Q: What is the target?

A: It is a ubiquitin-like domain-containing protein from an unclassified Paenibacillus, possibly just one domain of it. The binder is a nanobody. Nothing here has been made or assayed, so structures and binding effects alike are predictions.

Q: These are the starting sequences, each numbered consecutively rather than by an antibody scheme.

Target: MQSAIITFIINSGQTETVQDLEISLGITLKQLLVLLQTAYLLPEQHQFKCEFSATGEEWNSLEDGEMLSNVIFGDGSLIRIILI

Nanobody: QVQLVESGGGSVQAGGSLRLSCAASGYTFNIFLYAWFRQAPGKGDERVAVIFRSTGETNYADSVKGRFTISQDNAKNTVYLQMNSLKPEDTALYYCASLSLSSSGNLGANWGQGTQVTVSS

Co-folded model of the target and the binder:
Amino acid sequence: MQSAIITFIINSGQTETVQDLEISLGITLKQLLVLLQTAYLLPEQHQFKCEFSATGEEWNSLEDGEMLSNVIFGDGSLIRIILI
Amino acid sequence: QVQLVESGGGSVQAGGSLRLSCAASGYTFNIFLYAWFRQAPGKGDERVAVIFRSTGETNYADSVKGRFTISQDNAKNTVYLQMNSLKPEDTALYYCASLSLSSSGNLGANWGQGTQVTVSS
């Protein structure tokens, strides 16, 4: 199974938390988010804006139905989750 | 680092039972949560059942409560899903997931490839 280490950034508007995750890439972003919510690492809040960056300098929208292997090809990418 | 392999899927008549297994291998140190998900054609992914490794606490989707049971054998790093009173609506690809603390100290999230369950009326 292909995996990568990514930087996962959770921004609530008042706080920002940063966590490195080692993840299997054969799944969608939504499946990852639901798993993190299950573990109380994301709130059960149902609205997120998700963004992806390869370097941290340019950010693009990421749909939760996106397969992670389509956008992540190695370690060091960032996913930013903005709580709405 | 962590590999998850599901087994036990197959075809069964409505009202029947199946037991799925998910074996974790590789760097399995500090797995703290297992979950089962399912994906059916034309529907989104559904979290079916969850178990927290240390407490044994479980949670189930409403659609499977009373029929499905998640359990674990931590000596074997294996989680199970006992599925009773199966319905055609339970037809899906079932896959397991785990959360762990990796050897590098990062949080690890892993999924298996899944095992197909088909329930005939």

Where is the site?

A: It spans a target helix, including Gln31, Leu35, Thr38 and Ala39, the following loop with Tyr40, and a strand around Asp20 to Ser24. The nanobody's CDR3 pairs backbone to backbone with the strand, while its framework and other CDRs cover the helix and loop.

Q: What does G105A do, in CDR3?

A: It brings a predicted gain and becomes the working design. Gly105 has no lasting contact, whereas the alanine rests against the target's Asp20 and Leu21. The neighboring binder residue Asn106 also picks up hydrogen bonds to the Asp20 backbone and touches Gln19. Alanine is less flexible than glycine, so it may steady the loop as well as add surface.

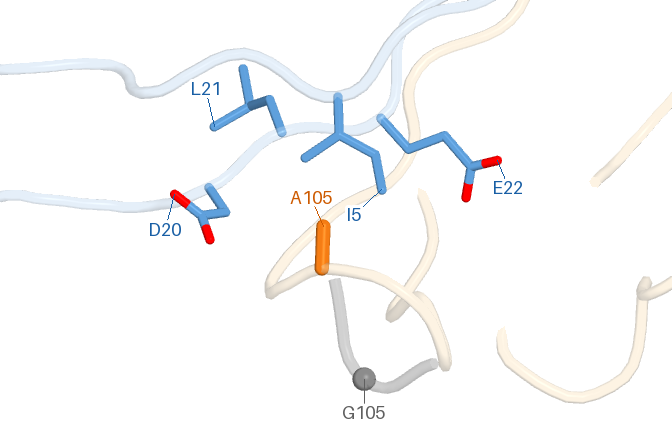
G105A near the target's Asp20 and Leu21, with the old binder overlaid on the new pose, the old residue gray, the new one orange and target residues blue. In every panel, a dashed line is a polar contact in that particular model; the text goes by what most predictions agree on, which may be fewer bonds.

Q: And L99V+L107I, both in CDR3?

A: The pair is predicted to improve binding, and both mutations are carried forward. Val99 keeps leucine's contact with the target's Leu35 and adds Ala39. Ile107 still meets Leu21 and now reaches Gln19 and Leu41, retaining the backbone bond to Glu22 but not Asp20. The binder's Phe32 gains contact with Ala39, while Ala105 loses its packing and Ser102 its bond to Glu22. Beta-branched side chains may fit this hydrophobic patch better, but neither mutation can be credited alone.

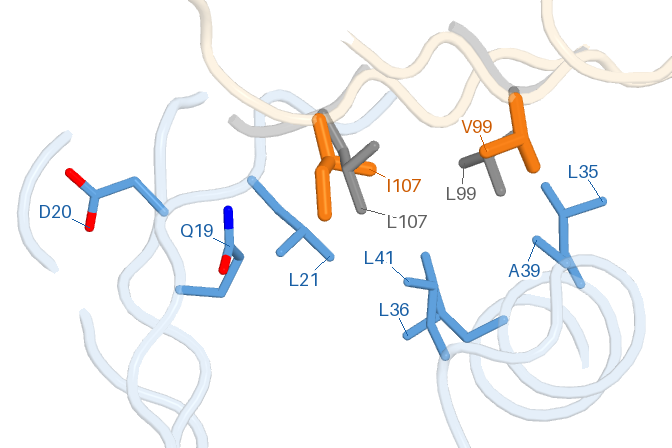
L99V+L107I with the target's Leu21, Leu35, Ala39 and Leu41.

Q: How does A97V+N106W fare?

A: It gives a large predicted loss, with no reliable bound structure. In the working design, CDR3's Ala97 sits against the target's Leu35 and Asn106 against Asp20. Both replacements are bulkier, so crowding at either spot is plausible.

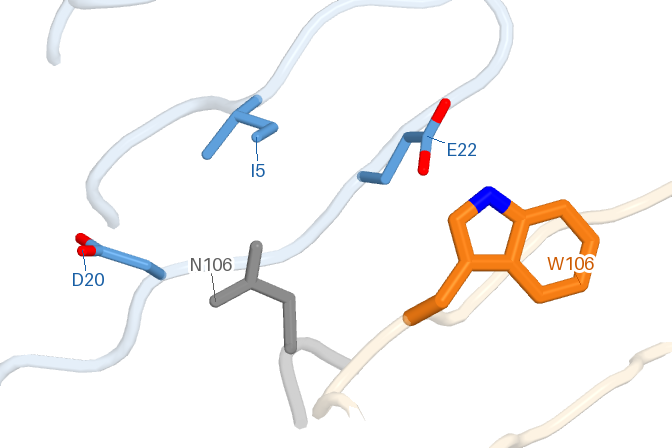
N106W beside the target's Ile5, Asp20 and Glu22.

Q: What about A109R?

A: This is predicted to impair binding severely, and its placement on the target is uncertain. The binder's Ala109 makes backbone hydrogen bonds to the target's Glu22 and Ser24, close to Ile23, Leu32 and Leu35. A long, charged side chain probably suits those hydrophobic surroundings poorly.

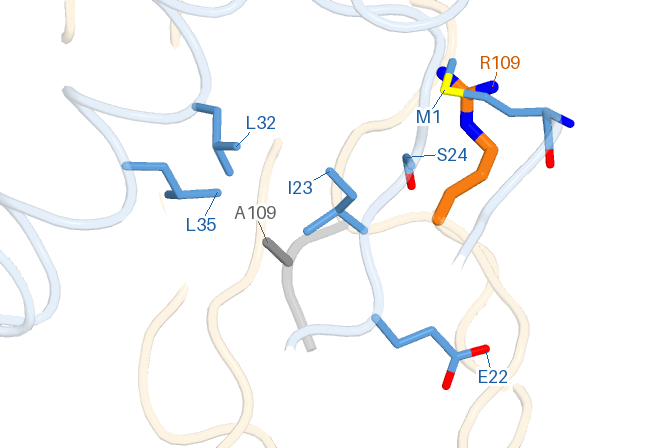
A109R overlaid on the earlier design's pose, near the target's Glu22, Ile23, Ser24 and Leu35.

Q: What happens with L33S+A109I?

A: The predicted loss is large, and no trustworthy pose emerges. Leu33, in CDR1, normally covers the target's Thr38 and Ala39, and serine offers little of that nonpolar surface. Isoleucine adds bulk where Ala109 pairs with the target strand. Either change could be responsible.

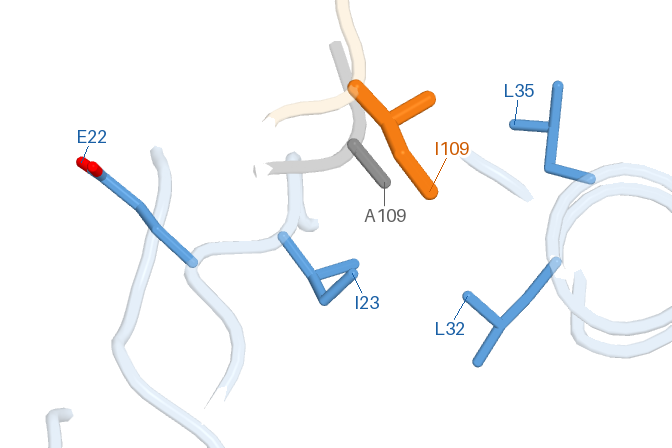
A109I with the target's Glu22, Ile23, Leu32 and Leu35.

Q: And L33I by itself?

A: It is predicted to impair binding. Like leucine, Ile33 contacts the target's Thr38 and Ala39. Elsewhere, the binder's Asn106 leaves Asp20 and Ala105 gains a backbone hydrogen bond to Gln19. The local contacts do not explain the loss, though the different branching may alter how the nanobody sits.

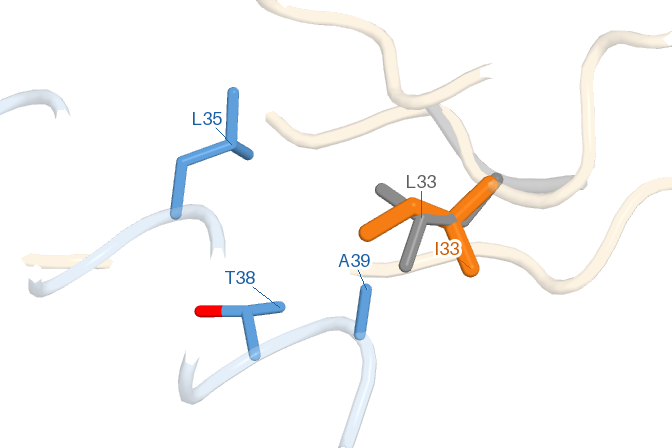
L33I against the target's Leu35, Thr38 and Ala39.

Q: What comes of F32I+A109F?

A: A large predicted loss. Phe109 retains alanine's backbone bonds and reaches into the target's Leu21, Ile23, Leu35, Leu36, Ala39 and Leu41. In CDR1, however, Ile32 gives up phenylalanine's hold on Ala39 and Tyr40. The binder's Leu33 also loses Ala39, Asn106 loses Asp20, and Ile107 loses Gln19. The new ring may wedge the surfaces apart, or the missing ring at 32 may be the cost. Extra hydrophobic contact in one place does not guarantee a better interface.

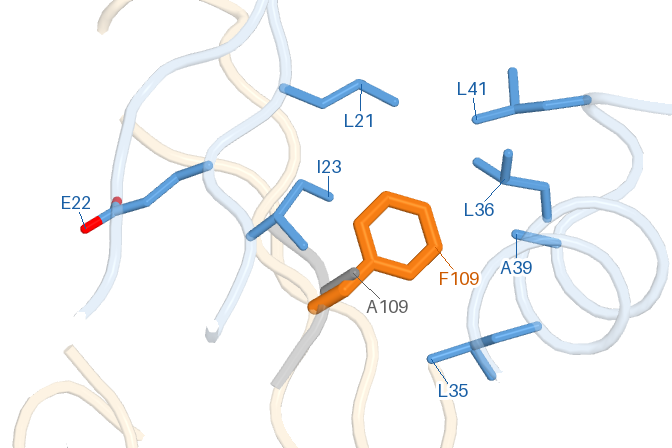
A109F among the target's Leu21, Ile23, Leu35, Leu36, Ala39 and Leu41.

Q: How about F32Y+A109D?

A: Together they are predicted to impair binding greatly, leaving the bound arrangement in doubt. Tyrosine adds a hydroxyl to the ring that meets the target's Ala39 and Tyr40. Aspartate puts a negative charge near the target's Glu22 and its hydrophobic neighbors. Given A109R, I suspect position 109, but this variant does not isolate it.

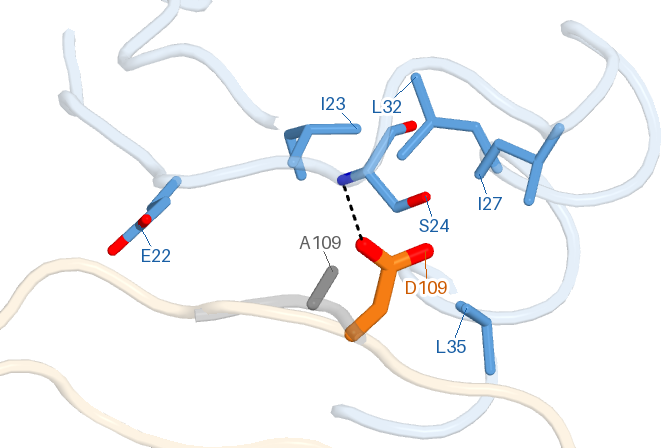
A109D near the target's Glu22, Ile23, Ser24 and Leu35.

Q: What is the effect of N106G?

A: The result is a predicted loss. Asn106 lies against the target's Asp20, while glycine only grazes Gln19. The binder's Ala105 returns to Asp20 and Leu21, and Ser102 bonds to Glu22 again, without making up the difference. Removing the side chain may cost both contact and loop stiffness.

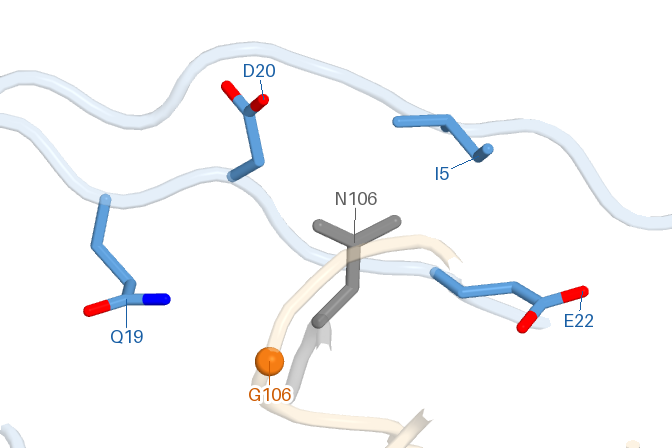
N106G beside the target's Gln19, Asp20 and Glu22.

Q: And F52M, in CDR2?

A: This mutation is predicted to impair binding. Phe52 leans on the target's Tyr40, which methionine scarcely reaches. A flat aromatic ring probably makes a better partner for tyrosine than a flexible chain does. A hydrogen bond from the binder's Asn110 to Ser24 appears but does not compensate.

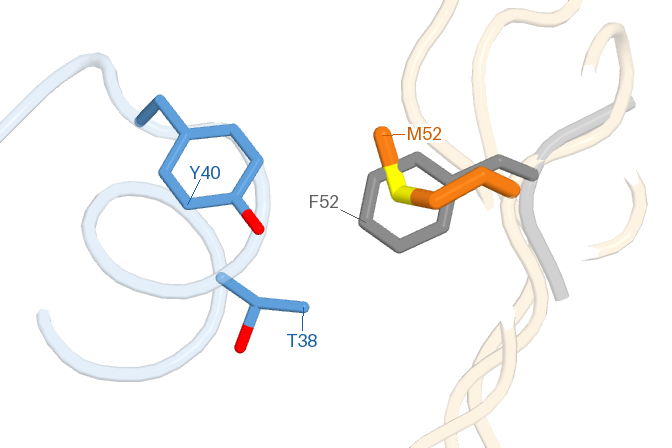
F52M with the target's Thr38 and Tyr40.

Q: What does V99N do?

A: It causes a large predicted loss, and the complex cannot be modelled with confidence. The binder's Val99 nestles against the target's Leu35 and Ala39, a spot leucine also occupied. Asparagine is similar in size, so the likely problem is burying a polar amide without hydrogen-bond partners.

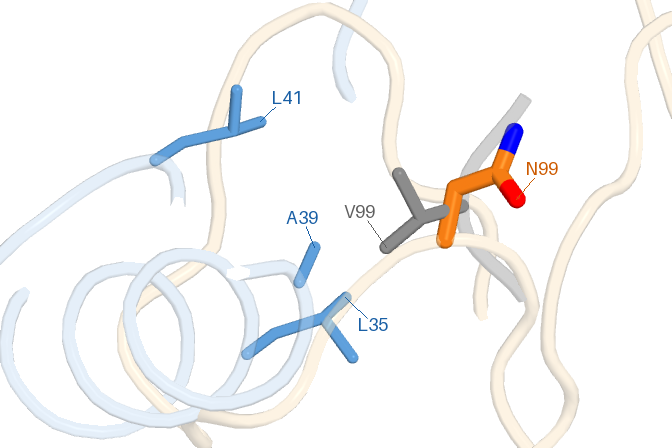
V99N overlaid on the earlier design's pose, near the target's Leu35, Ala39 and Leu41.

Q: How does F32M compare?

A: It shows a predicted loss against the working design. The binder's Phe32 contacts the target's Ala39 and Tyr40, but methionine merely brushes Ala39. As at position 52, being hydrophobic seems insufficient without the ring's broad face.

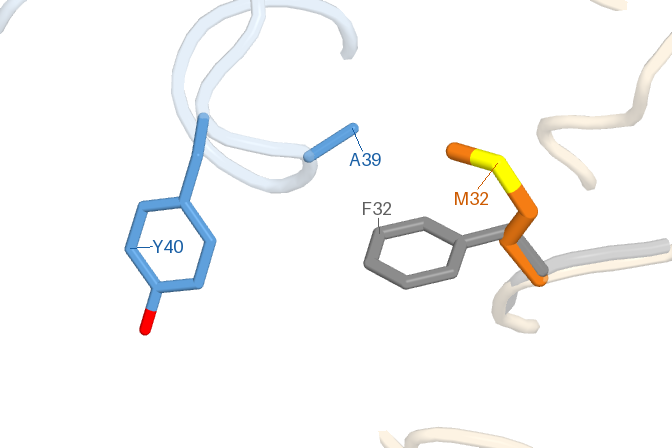
F32M beside the target's Ala39 and Tyr40.

Q: What about L33S+N106H?

A: The combination is predicted to impair binding heavily, with no dependable pose. It replaces the leucine on the target's Thr38 and Ala39 and the asparagine on Asp20. Both variants containing L33S fare badly, which casts suspicion on serine, but each has a second mutation, so histidine's effect is unresolved.

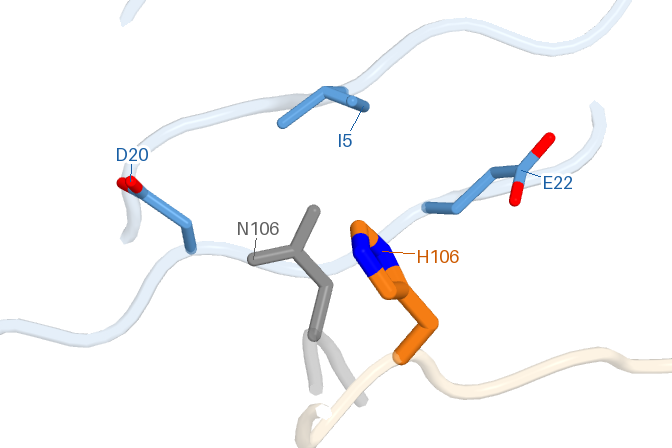
N106H near the target's Ile5, Asp20 and Glu22.

Q: And N110Y, in CDR3?

A: That yields a predicted gain and joins the working design. Asn110 makes only glancing contact with the target's Ser24 and Leu35. Tyrosine lies along Glu22 and hydrogen-bonds to it, while the binder's Leu101 comes to rest on Leu41. The larger side chain appears to use target surface that asparagine leaves uncovered.

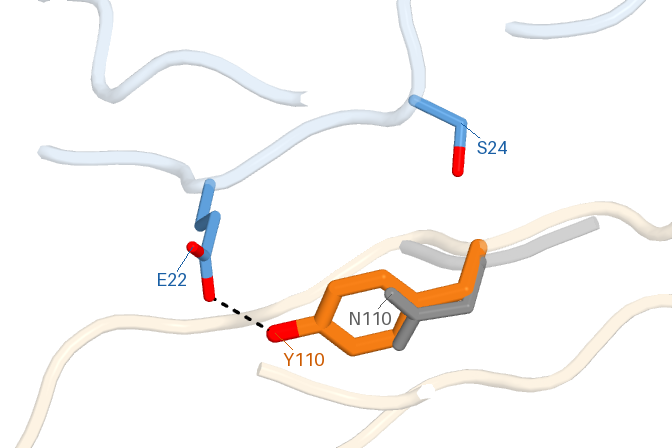
N110Y with the target's Glu22 and Ser24.

Q: What happens with S98T+N106I?

A: Predicted binding is about unchanged, so the working design stays. In CDR3, serine and threonine at 98 both just skim the target's Leu35. Ile106 extends asparagine's contact from Asp20 to Leu21 and Glu22, and the binder's Ala105 gains a backbone bond to Gln19, but Phe32 slips off Tyr40. These shifts may cancel out.

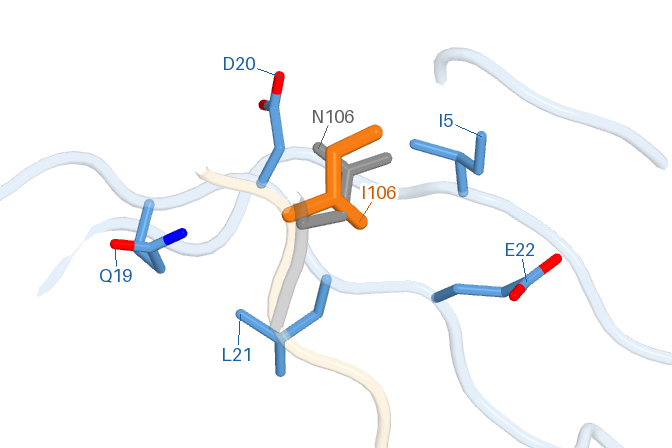
N106I along the target's Asp20, Leu21 and Glu22.

Q: And N106I+Y110F?

A: This is also predicted to be roughly neutral, and is not kept. Ile106 makes the same wider contacts, and Phe32 again leaves the target's Tyr40. Phe110 still lies on Glu22 but lacks tyrosine's hydrogen bond, and the binder's Leu101 loses Leu41. That suggests the ring matters more than the hydroxyl, although Ile106 could mask a cost.

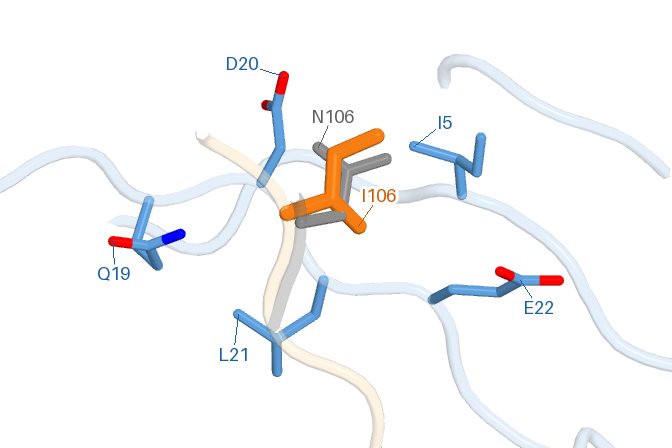
N106I with the target's Gln19, Asp20, Leu21 and Glu22.

Q: Which design comes out best overall?

A: The one carrying L99V+G105A+L107I+N110Y, all in CDR3. It shows a large predicted gain over the start, with a confidently modelled interface.

Its sequence is: QVQLVESGGGSVQAGGSLRLSCAASGYTFNIFLYAWFRQAPGKGDERVAVIFRSTGETNYADSVKGRFTISQDNAKNTVYLQMNSLKPEDTALYYCASVSLSSSANIGAYWGQGTQVTVSS

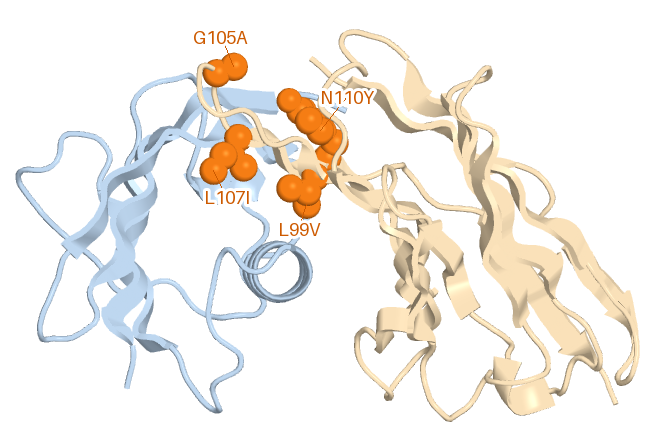
The whole final complex, with the target pale blue, the binder pale orange and side chains that differ from the start as orange spheres.

Q: So what does this target want from a binder?

A: The predictions favor a CDR3 that pairs with the target's Glu22 and Ser24 through the backbone of binder residues 107 and 109, with nonpolar side chains covering the adjoining patch. That means Val99 on Leu35 and Ala39, and Ile107 on Leu21 and Leu41. Alanine is preferred to glycine at 105, asparagine or probably isoleucine serves at 106, and an aromatic ring at 110 covers Glu22.

Along the helix and loop, they favor the binder's Phe32 and Phe52 against the target's Tyr40, and Leu33 on Thr38 and Ala39. The framework contributes too, though it is never varied here: Phe37 and Trp111 meet the target's Leu35, Asp45 and Tyr95 hydrogen-bond to Gln31, and Arg47 to Thr38.

The predictions argue against a polar residue at binder position 99, glycine at 106, methionine in place of either ring on Tyr40, and even isoleucine at 33. They also favor leaving Ala109 alone, since every variant with something larger there shows a large predicted loss, although only arginine is tried by itself.